An alanine on a strand of the target, an RCK N-terminal domain-containing protein from Halobacteria, offers its backbone for hydrogen bonding, and a strand of a 63-residue minibinder pairs with it. Around it lie hydrophobic patches and charged helical residues. Every structure and outcome here is a computer prediction, and none has been measured.

The target sequence: MNNDESQMFLIAGPDENDLAAELNDCGVDIIEINEIVTYESLEAAGLSTADTLVLTTMDDASAIPVAKEQNPAVRVVAYTSDSLPEFARGQTDLAIDPALLNATVVAEELAGL

The starting binder: NYSDGDYDIEAWIVKKRGKYRVKAEGSKNGEPPIPLVLAEADSYEEAEKLIPKVAERAVEILQ

Predicted complex (target, then binder):
């Protein structure tokens, strides 16, 4: 049985850059939210125990305050070229533009490698 | 570093595992800064050339 501590990331939105696969290669457990992002879908995906929530589109930016309510310690990462809406700026811990950084490097950065 | 009347952007280079990452943080209207954008290059010189683009992208994210 593997007793190593591993991180758990939730990824909401389309994963056009295969970030989930790259994170998995770094030893991160991944849960993908392939439905509308709501309080209920975040809770069902395990947000309360997740280390990081990655949003690939700001269409789901309203999920940011919801995620912080469910897990105040969760790291929120905007992995998108979209602008951050004003209400999200104080609750987004990192914004990464996929056009500037390939998914392998992004996964290493997020995993702490 | 980049400063517009409405925006304050800082960018810097860190070396990690033989690569050079350009990081930025910034704020609009004097709000507390947040981390915004990353890029990576194979040499310090290449990373330096990315700084203006990273800073420009950081402003766009805050607009």
């Amino acid at each position: 049985m593997n007793n190593d501590e591993s991180q758990m990331f939730l990824i909401a939105g389309p994963d056009e850059n295969d970030l989930a696969a790259e994170l998995n290669d770094c030893g991160v457990d991944i849960i993908e939210i392939n439905e509308i992002v709501t309080y209920e879908s975040l809770e069902a995906a395990g947000l309360s125990t997740a280390d990081t929530l990655v949003l690939t589109t700001m269409d789901d930016a309203s999920a940011i305050p919801v995620a912080k309510e469910q897990n105040p310690a969760v790291r929120v990462v905007a992995y998108t070229s979209d602008s951050l809406p004003e209400f999200a700026r104080g609750q987004t811990d990192l914004a990464i533009d996929p056009a500037l950084l390939n998914a392998t490097v992004v996964a290493e950065e997020l995993a702490g490698l | 570093n980049y400063s517009d009347g409405d925006y304050d952007i800082e960018a810097w280079i860190v070396k990690k595992r033989g690569k050079y990452r350009v990081k930025a943080e910034g704020s609009k209207n004097g709000e507390p800064p947040i981390p915004l954008v990353l890029a990576e290059a194979d040499s310090y010189e290449e990373a330096e050339k990315l700084i203006p683009k990273v800073a420009e992208r950081a402003v766009e994210i805050l607009q």

That alanine is the target's Ala95, and its partners are Pro35 and Val37 on the binder's fourth strand. Every residue named from Ser81 upward belongs to the target. Each candidate is made from the template, the best design so far, and compared with it.

## Methionine at 36

What does L36M do in the binder's fourth strand? Predicted affinity rises, and this candidate becomes the template. Leu36 only grazes the target's Leu84 and Ala95, whereas methionine settles against Ala95, perhaps because an unbranched chain adapts better to the space. Next door, Val37 gains contact with Leu101 and Glu109, while Leu38 loses its packing against Leu101.

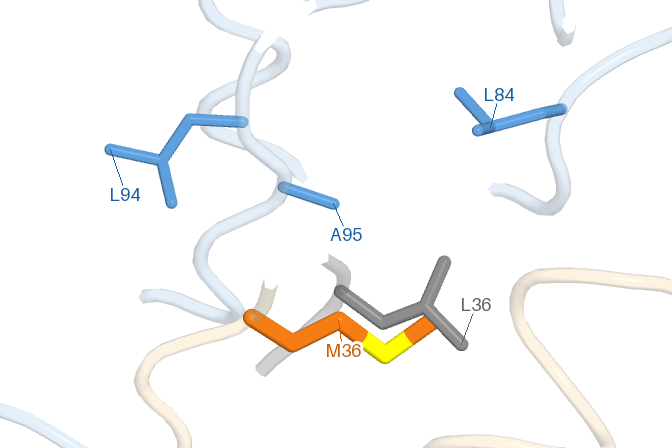
L36M with Leu84, Leu94 and Ala95, showing the old side chain in gray, the new one in orange and target residues in blue. Only one of the repeated predictions is pictured each time, with dashes for its possible hydrogen bonds; the text goes by what most predictions agree on, which may be fewer bonds.

## Valine at 61

How does I61V, in the binder's helix, compare? It scores below the template. Valine keeps the backbone hydrogen bond and packing with the target's Leu84 but no longer reaches Ala95, so isoleucine's extra carbon appears useful.

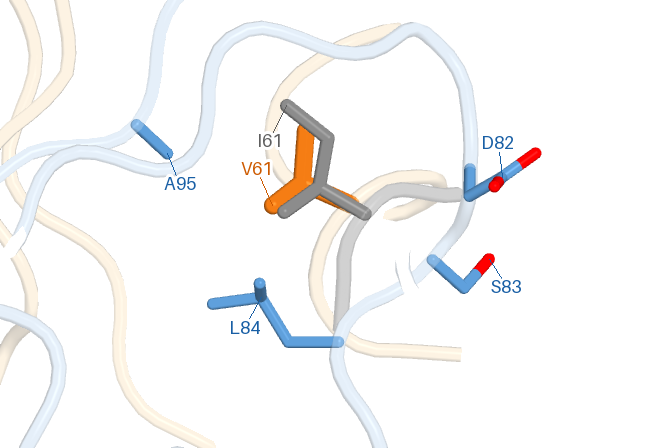
I61V beside the target's Ser83, Leu84 and Ala95.

## Lysine at 40

What if E40K reverses a charge on the fourth strand? Predicted binding is reduced. Glutamate and lysine both rest against the target's Val105, so the contacts leave the loss unexplained.

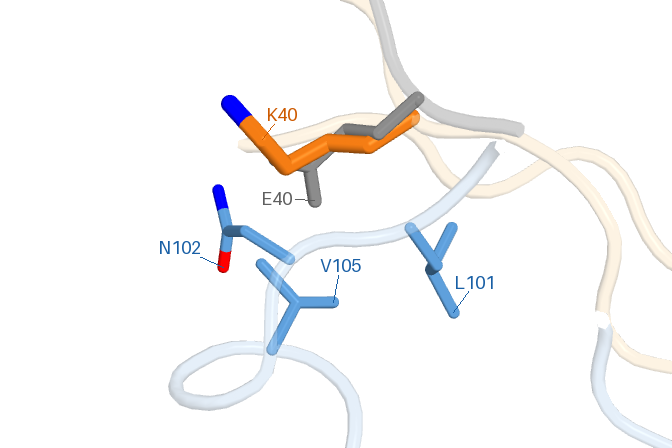
E40K near the target's Leu101, Asn102 and Val105.

## Isoleucine at 16

And K16I, in the second strand? Predicted binding is essentially unchanged, and the template stays. Lys16 hydrogen-bonds to the backbone of the target's Leu113, while isoleucine merely brushes Glu109 and Leu113. That bond seems to contribute little.

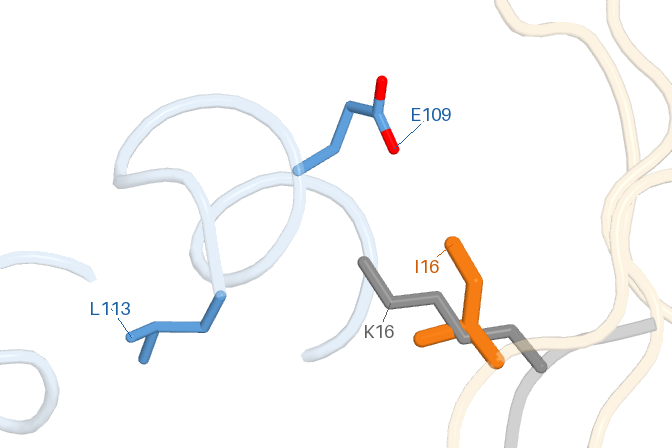
K16I with the target's Glu109 and Leu113.

## Valine at 16

Where does the smaller side chain of K16V leave us? This candidate scores about level with the template and is set aside. The hydrogen bond again gives way to a faint touch on Leu113, supporting the idea of a tolerant position.

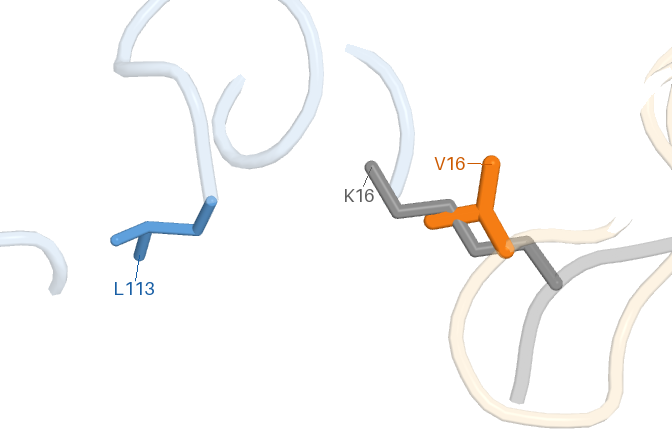
K16V beside the target's Leu113.

## Alanine at 17

What happens when R17A trims a binder loop residue? Predicted affinity holds steady, and the template keeps arginine. Alanine has no lasting contact, giving up a salt bridge to the target's Glu108 and a hydrogen bond to the Leu113 backbone. Such polar contacts may gain little over contact with water.

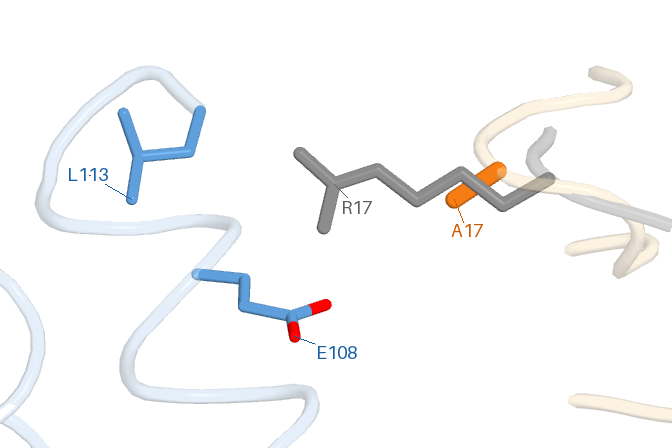
R17A with the target's Glu108 and Leu113.

## Glutamate at 62

What follows from L62E, near the end of the helix? The modelled interaction gets far weaker. Leu62 hydrogen-bonds through its backbone to the target's Arg89, but with glutamate the binder cannot be placed reliably, so there are no new contacts to interpret. Possibly leucine helps hold the binder's own helix in position.

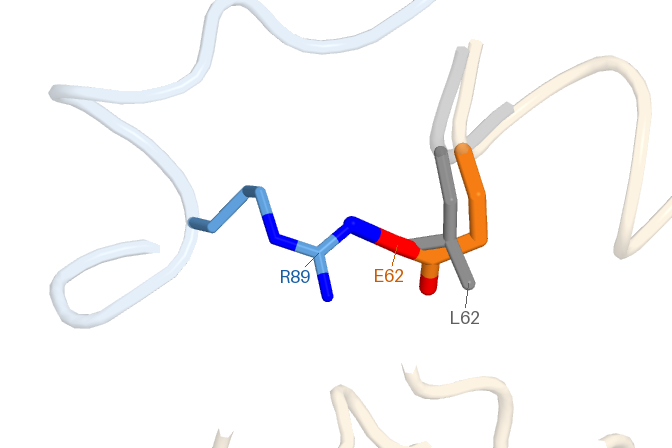
L62E and the target's Arg89.

## Valine at 34

Does I34V, on the fourth strand, change anything? Predicted binding stays much the same, so isoleucine remains. Ile34 lies against the target's Arg89, and valine meets both Arg89 and Leu84 without evident benefit.

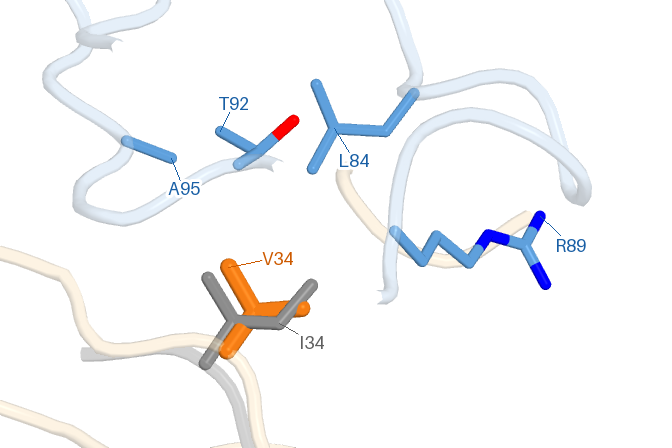
I34V among the target's Leu84, Arg89, Thr92 and Ala95.

## Tyrosine at 40

How does an aromatic ring fare in E40Y? It is predicted to destabilize the complex. Tyrosine keeps the contact with the target's Val105, adds Leu101 and Asn102, and hydrogen-bonds to Asn102, while the binder's Glu31 loses a salt bridge to Arg89. Since lysine also does worse, glutamate may simply suit this spot better, though the local contacts do not show why.

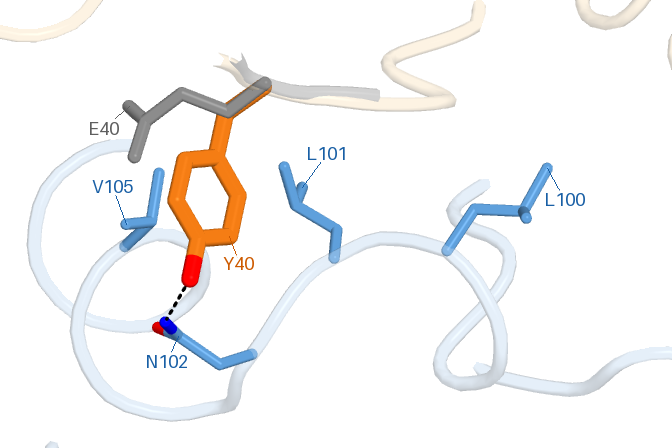
E40Y with the target's Leu101, Asn102 and Val105.

## Leucine at 34

What about moving a side chain's branch point with I34L? The modelled interaction is about as strong as before, and the mutation is not kept. Leucine trades the target's Arg89 for Thr92, Leu94 and Ala95, while the binder's Ile61 loses its packing against Leu84. Gains and losses may cancel.

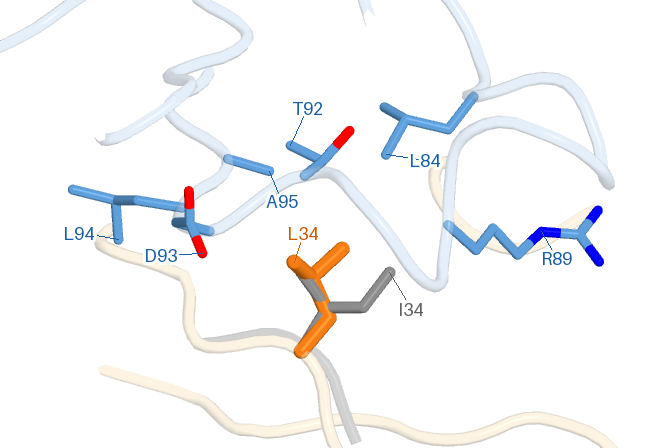
I34L among the target's Arg89, Thr92, Leu94 and Ala95.

## Methionine at 34

And removing the branch with I34M? Predicted affinity falls. Methionine leaves the target's Arg89 for Leu84 and Thr92. Leucine also leaves Arg89, at no cost, so a likelier reading is that this position prefers a branched, less flexible side chain.

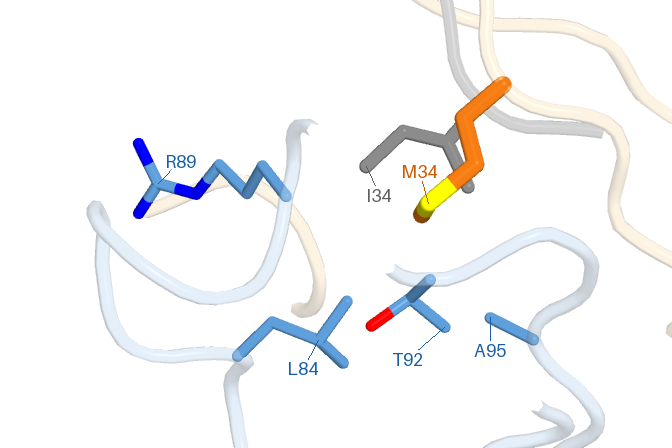
I34M near the target's Leu84, Arg89 and Thr92.

## Phenylalanine at 62

What does L62F bring to the end of the helix? The candidate scores below the template. The backbone bond to the target's Arg89 survives and phenylalanine adds packing there, but the binder's Val37 loses its backbone bond to Ala95. The bulkier residue may disturb the strand pairing.

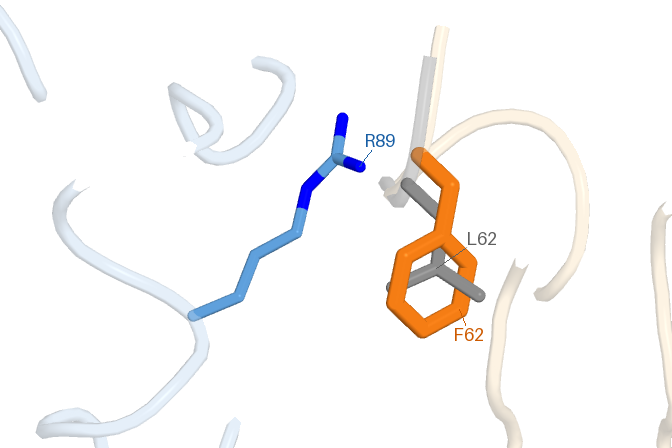
L62F beside the target's Arg89.

## Glutamate at 28

How does the charge reversal K28E play out in the third strand? Predicted binding is reduced. Lys28 sits near the like charge of the target's Arg89, and glutamate turns that into a salt bridge. However, the binder's Glu31 loses its own bridge to Arg89, and Val37 its backbone bond to Ala95, which plausibly outweighs the gain.

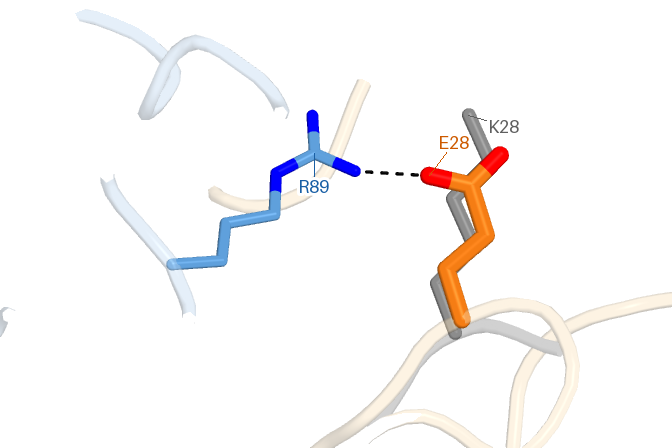
K28E with the target's Arg89.

## Glycine at 39

What if A39G removes a methyl group from the fourth strand? Predicted affinity rises sharply, making this the new template. Alanine and glycine both only skim the target's Leu100 and Leu101, so the visible changes lie elsewhere. The binder's Arg21 gains packing against Glu109 and a hydrogen bond to the Leu113 backbone, Val37 reaches Ile96, and Glu40 leaves Val105. Glycine's small size or backbone freedom may let the sheet seat more closely.

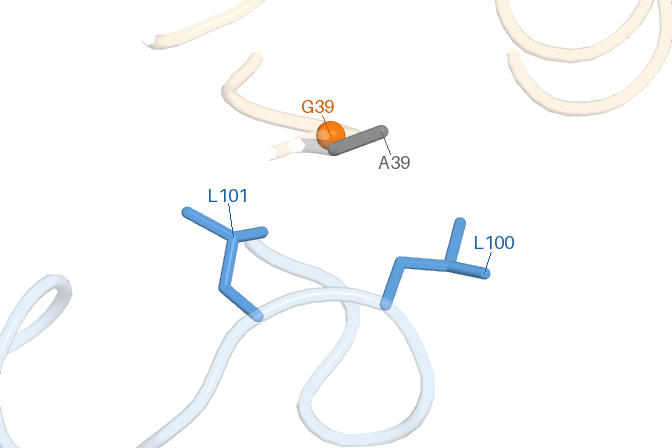
A39G near the target's Leu100 and Leu101.

## Glutamine at 40

What does neutralizing a charge with E40Q do? Predicted binding hardly moves, and glutamate stays. In this template Glu40 touches the target's Leu101 and hydrogen-bonds to the backbone and side chain of Asn102. Glutamine keeps all but the side-chain bond, suggesting that shape and polarity matter more here than negative charge.

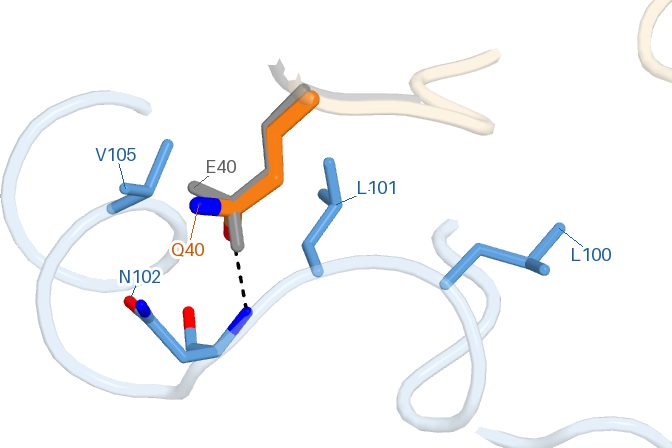
E40Q with the target's Leu101, Asn102 and Val105.

## Phenylalanine at 21

How does the third strand take R21F? The modelled interaction gets weaker. Arg21 forms salt bridges with the target's Glu108 and Glu109 and a hydrogen bond to the Leu113 backbone. Phenylalanine offers only nonpolar contact with Leu101 and Val105, and a new bridge from the binder's Lys16 to Glu109 apparently cannot compensate.

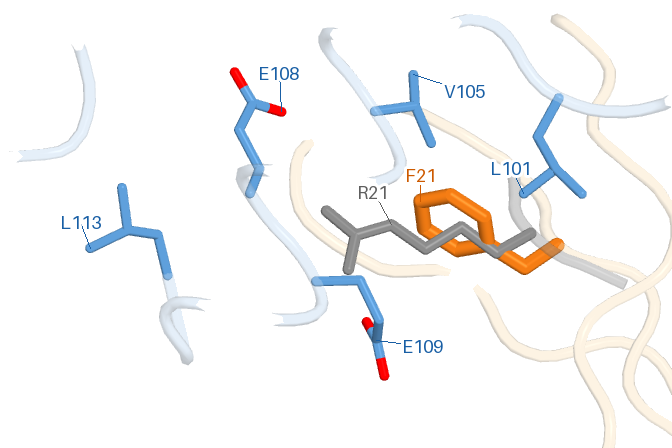
R21F among the target's Leu101, Val105, Glu108 and Glu109.

## Histidine at 57

What is the effect of R57H in the helix? Predicted affinity falls steeply. Histidine still meets the target's Leu100 but loses arginine's salt bridge to Asp97 and hydrogen bond to the Ser81 backbone. Shorter and mostly neutral, it probably lacks the reach and charge for this spot. The binder's Arg21 and Glu31 also lose polar contacts.

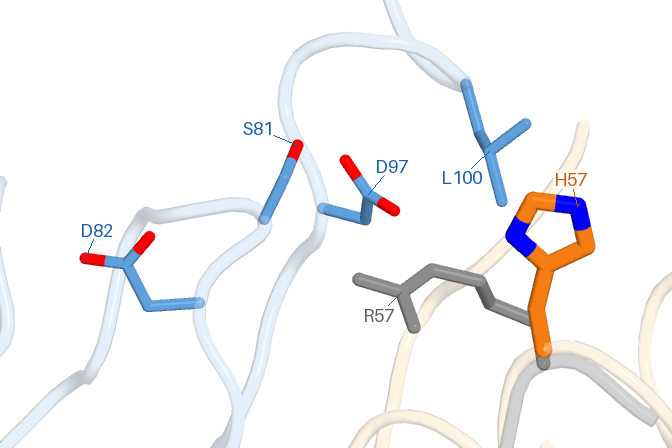
R57H with the target's Ser81, Asp97 and Leu100.

## Valine at 38

Where does L38V, on the fourth strand, land? It scores far below the template. Both side chains make only glancing contact around the target's Leu100 and Leu101. Yet the binder's Arg21 loses the contacts it gained with A39G, and Glu40 returns to Val105, so valine may undo the seating that glycine allows.

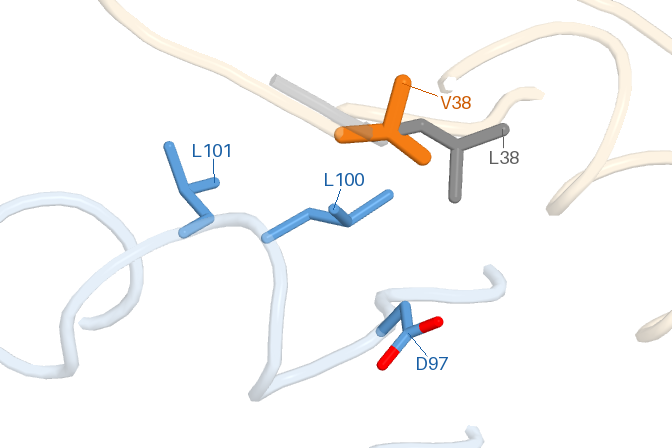
L38V near the target's Asp97, Leu100 and Leu101.

## Leucine at 37

And the opposite exchange next door, V37L? It is predicted to stabilize the complex and is carried forward. Like valine, leucine bonds through its backbone to the target's Ala95 and nestles against Ile96, Leu101 and Glu109. The binder's Glu40 swaps its bond to the Asn102 backbone for packing against that residue. The larger leucine may fill the space better, though its unchanged partners cannot confirm this.

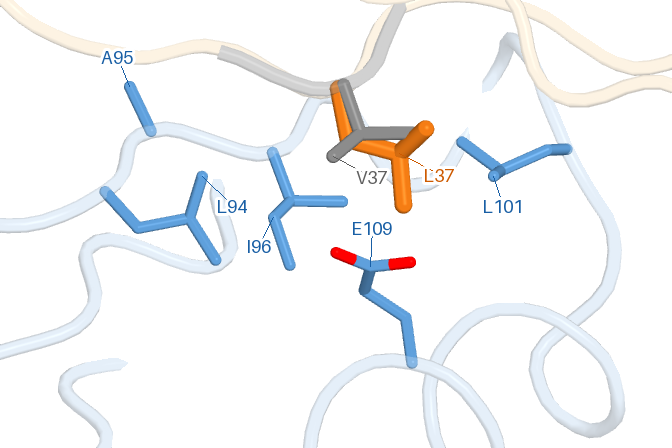
V37L among the target's Ala95, Ile96, Leu101 and Glu109.

## What the target wants

The best design carries L36M/V37L/A39G. Its interface is confidently modelled, and its predicted binding is greatly improved over the start.

Its sequence: NYSDGDYDIEAWIVKKRGKYRVKAEGSKNGEPPIPMLLGEADSYEEAEKLIPKVAERAVEILQ

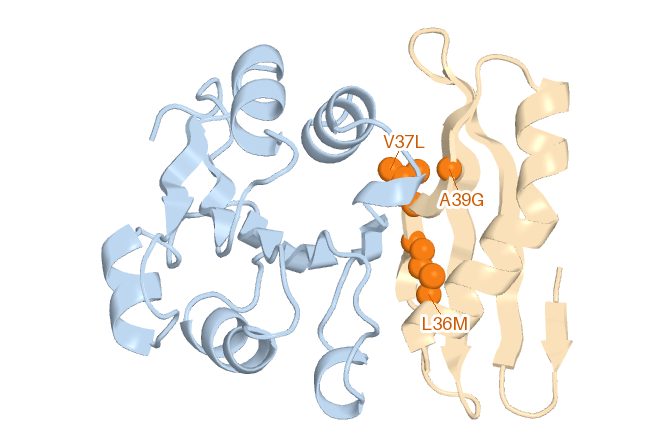
The final complex, with the target in pale blue, the binder in pale orange and the side chains changed by L36M/V37L/A39G as orange spheres.

So what do the predictions favor? At the center is a binder strand whose positions 35 and 37 pair with the target's Ala95, with flexible methionine at 36, leucine at 37 and 38, and glycine at 39. On either side, long positive side chains meet the target's acidic residues: Arg57 reaches Asp97, and Arg21 reaches Glu108 and Glu109. The predictions also favor isoleucine at 61 against the target's Leu84, leucine at 62, a branched hydrophobic residue at 34, and glutamate or glutamine at 40. Positions 16 and 17 tolerate the mutations tried.

They disfavor histidine at 57, valine at 38 and glutamate at 62 most strongly, followed by such changes as aromatic rings at 21, 40 or 62. They also caution against adding a contact with the target's Arg89 when the price is a backbone bond in the paired strand.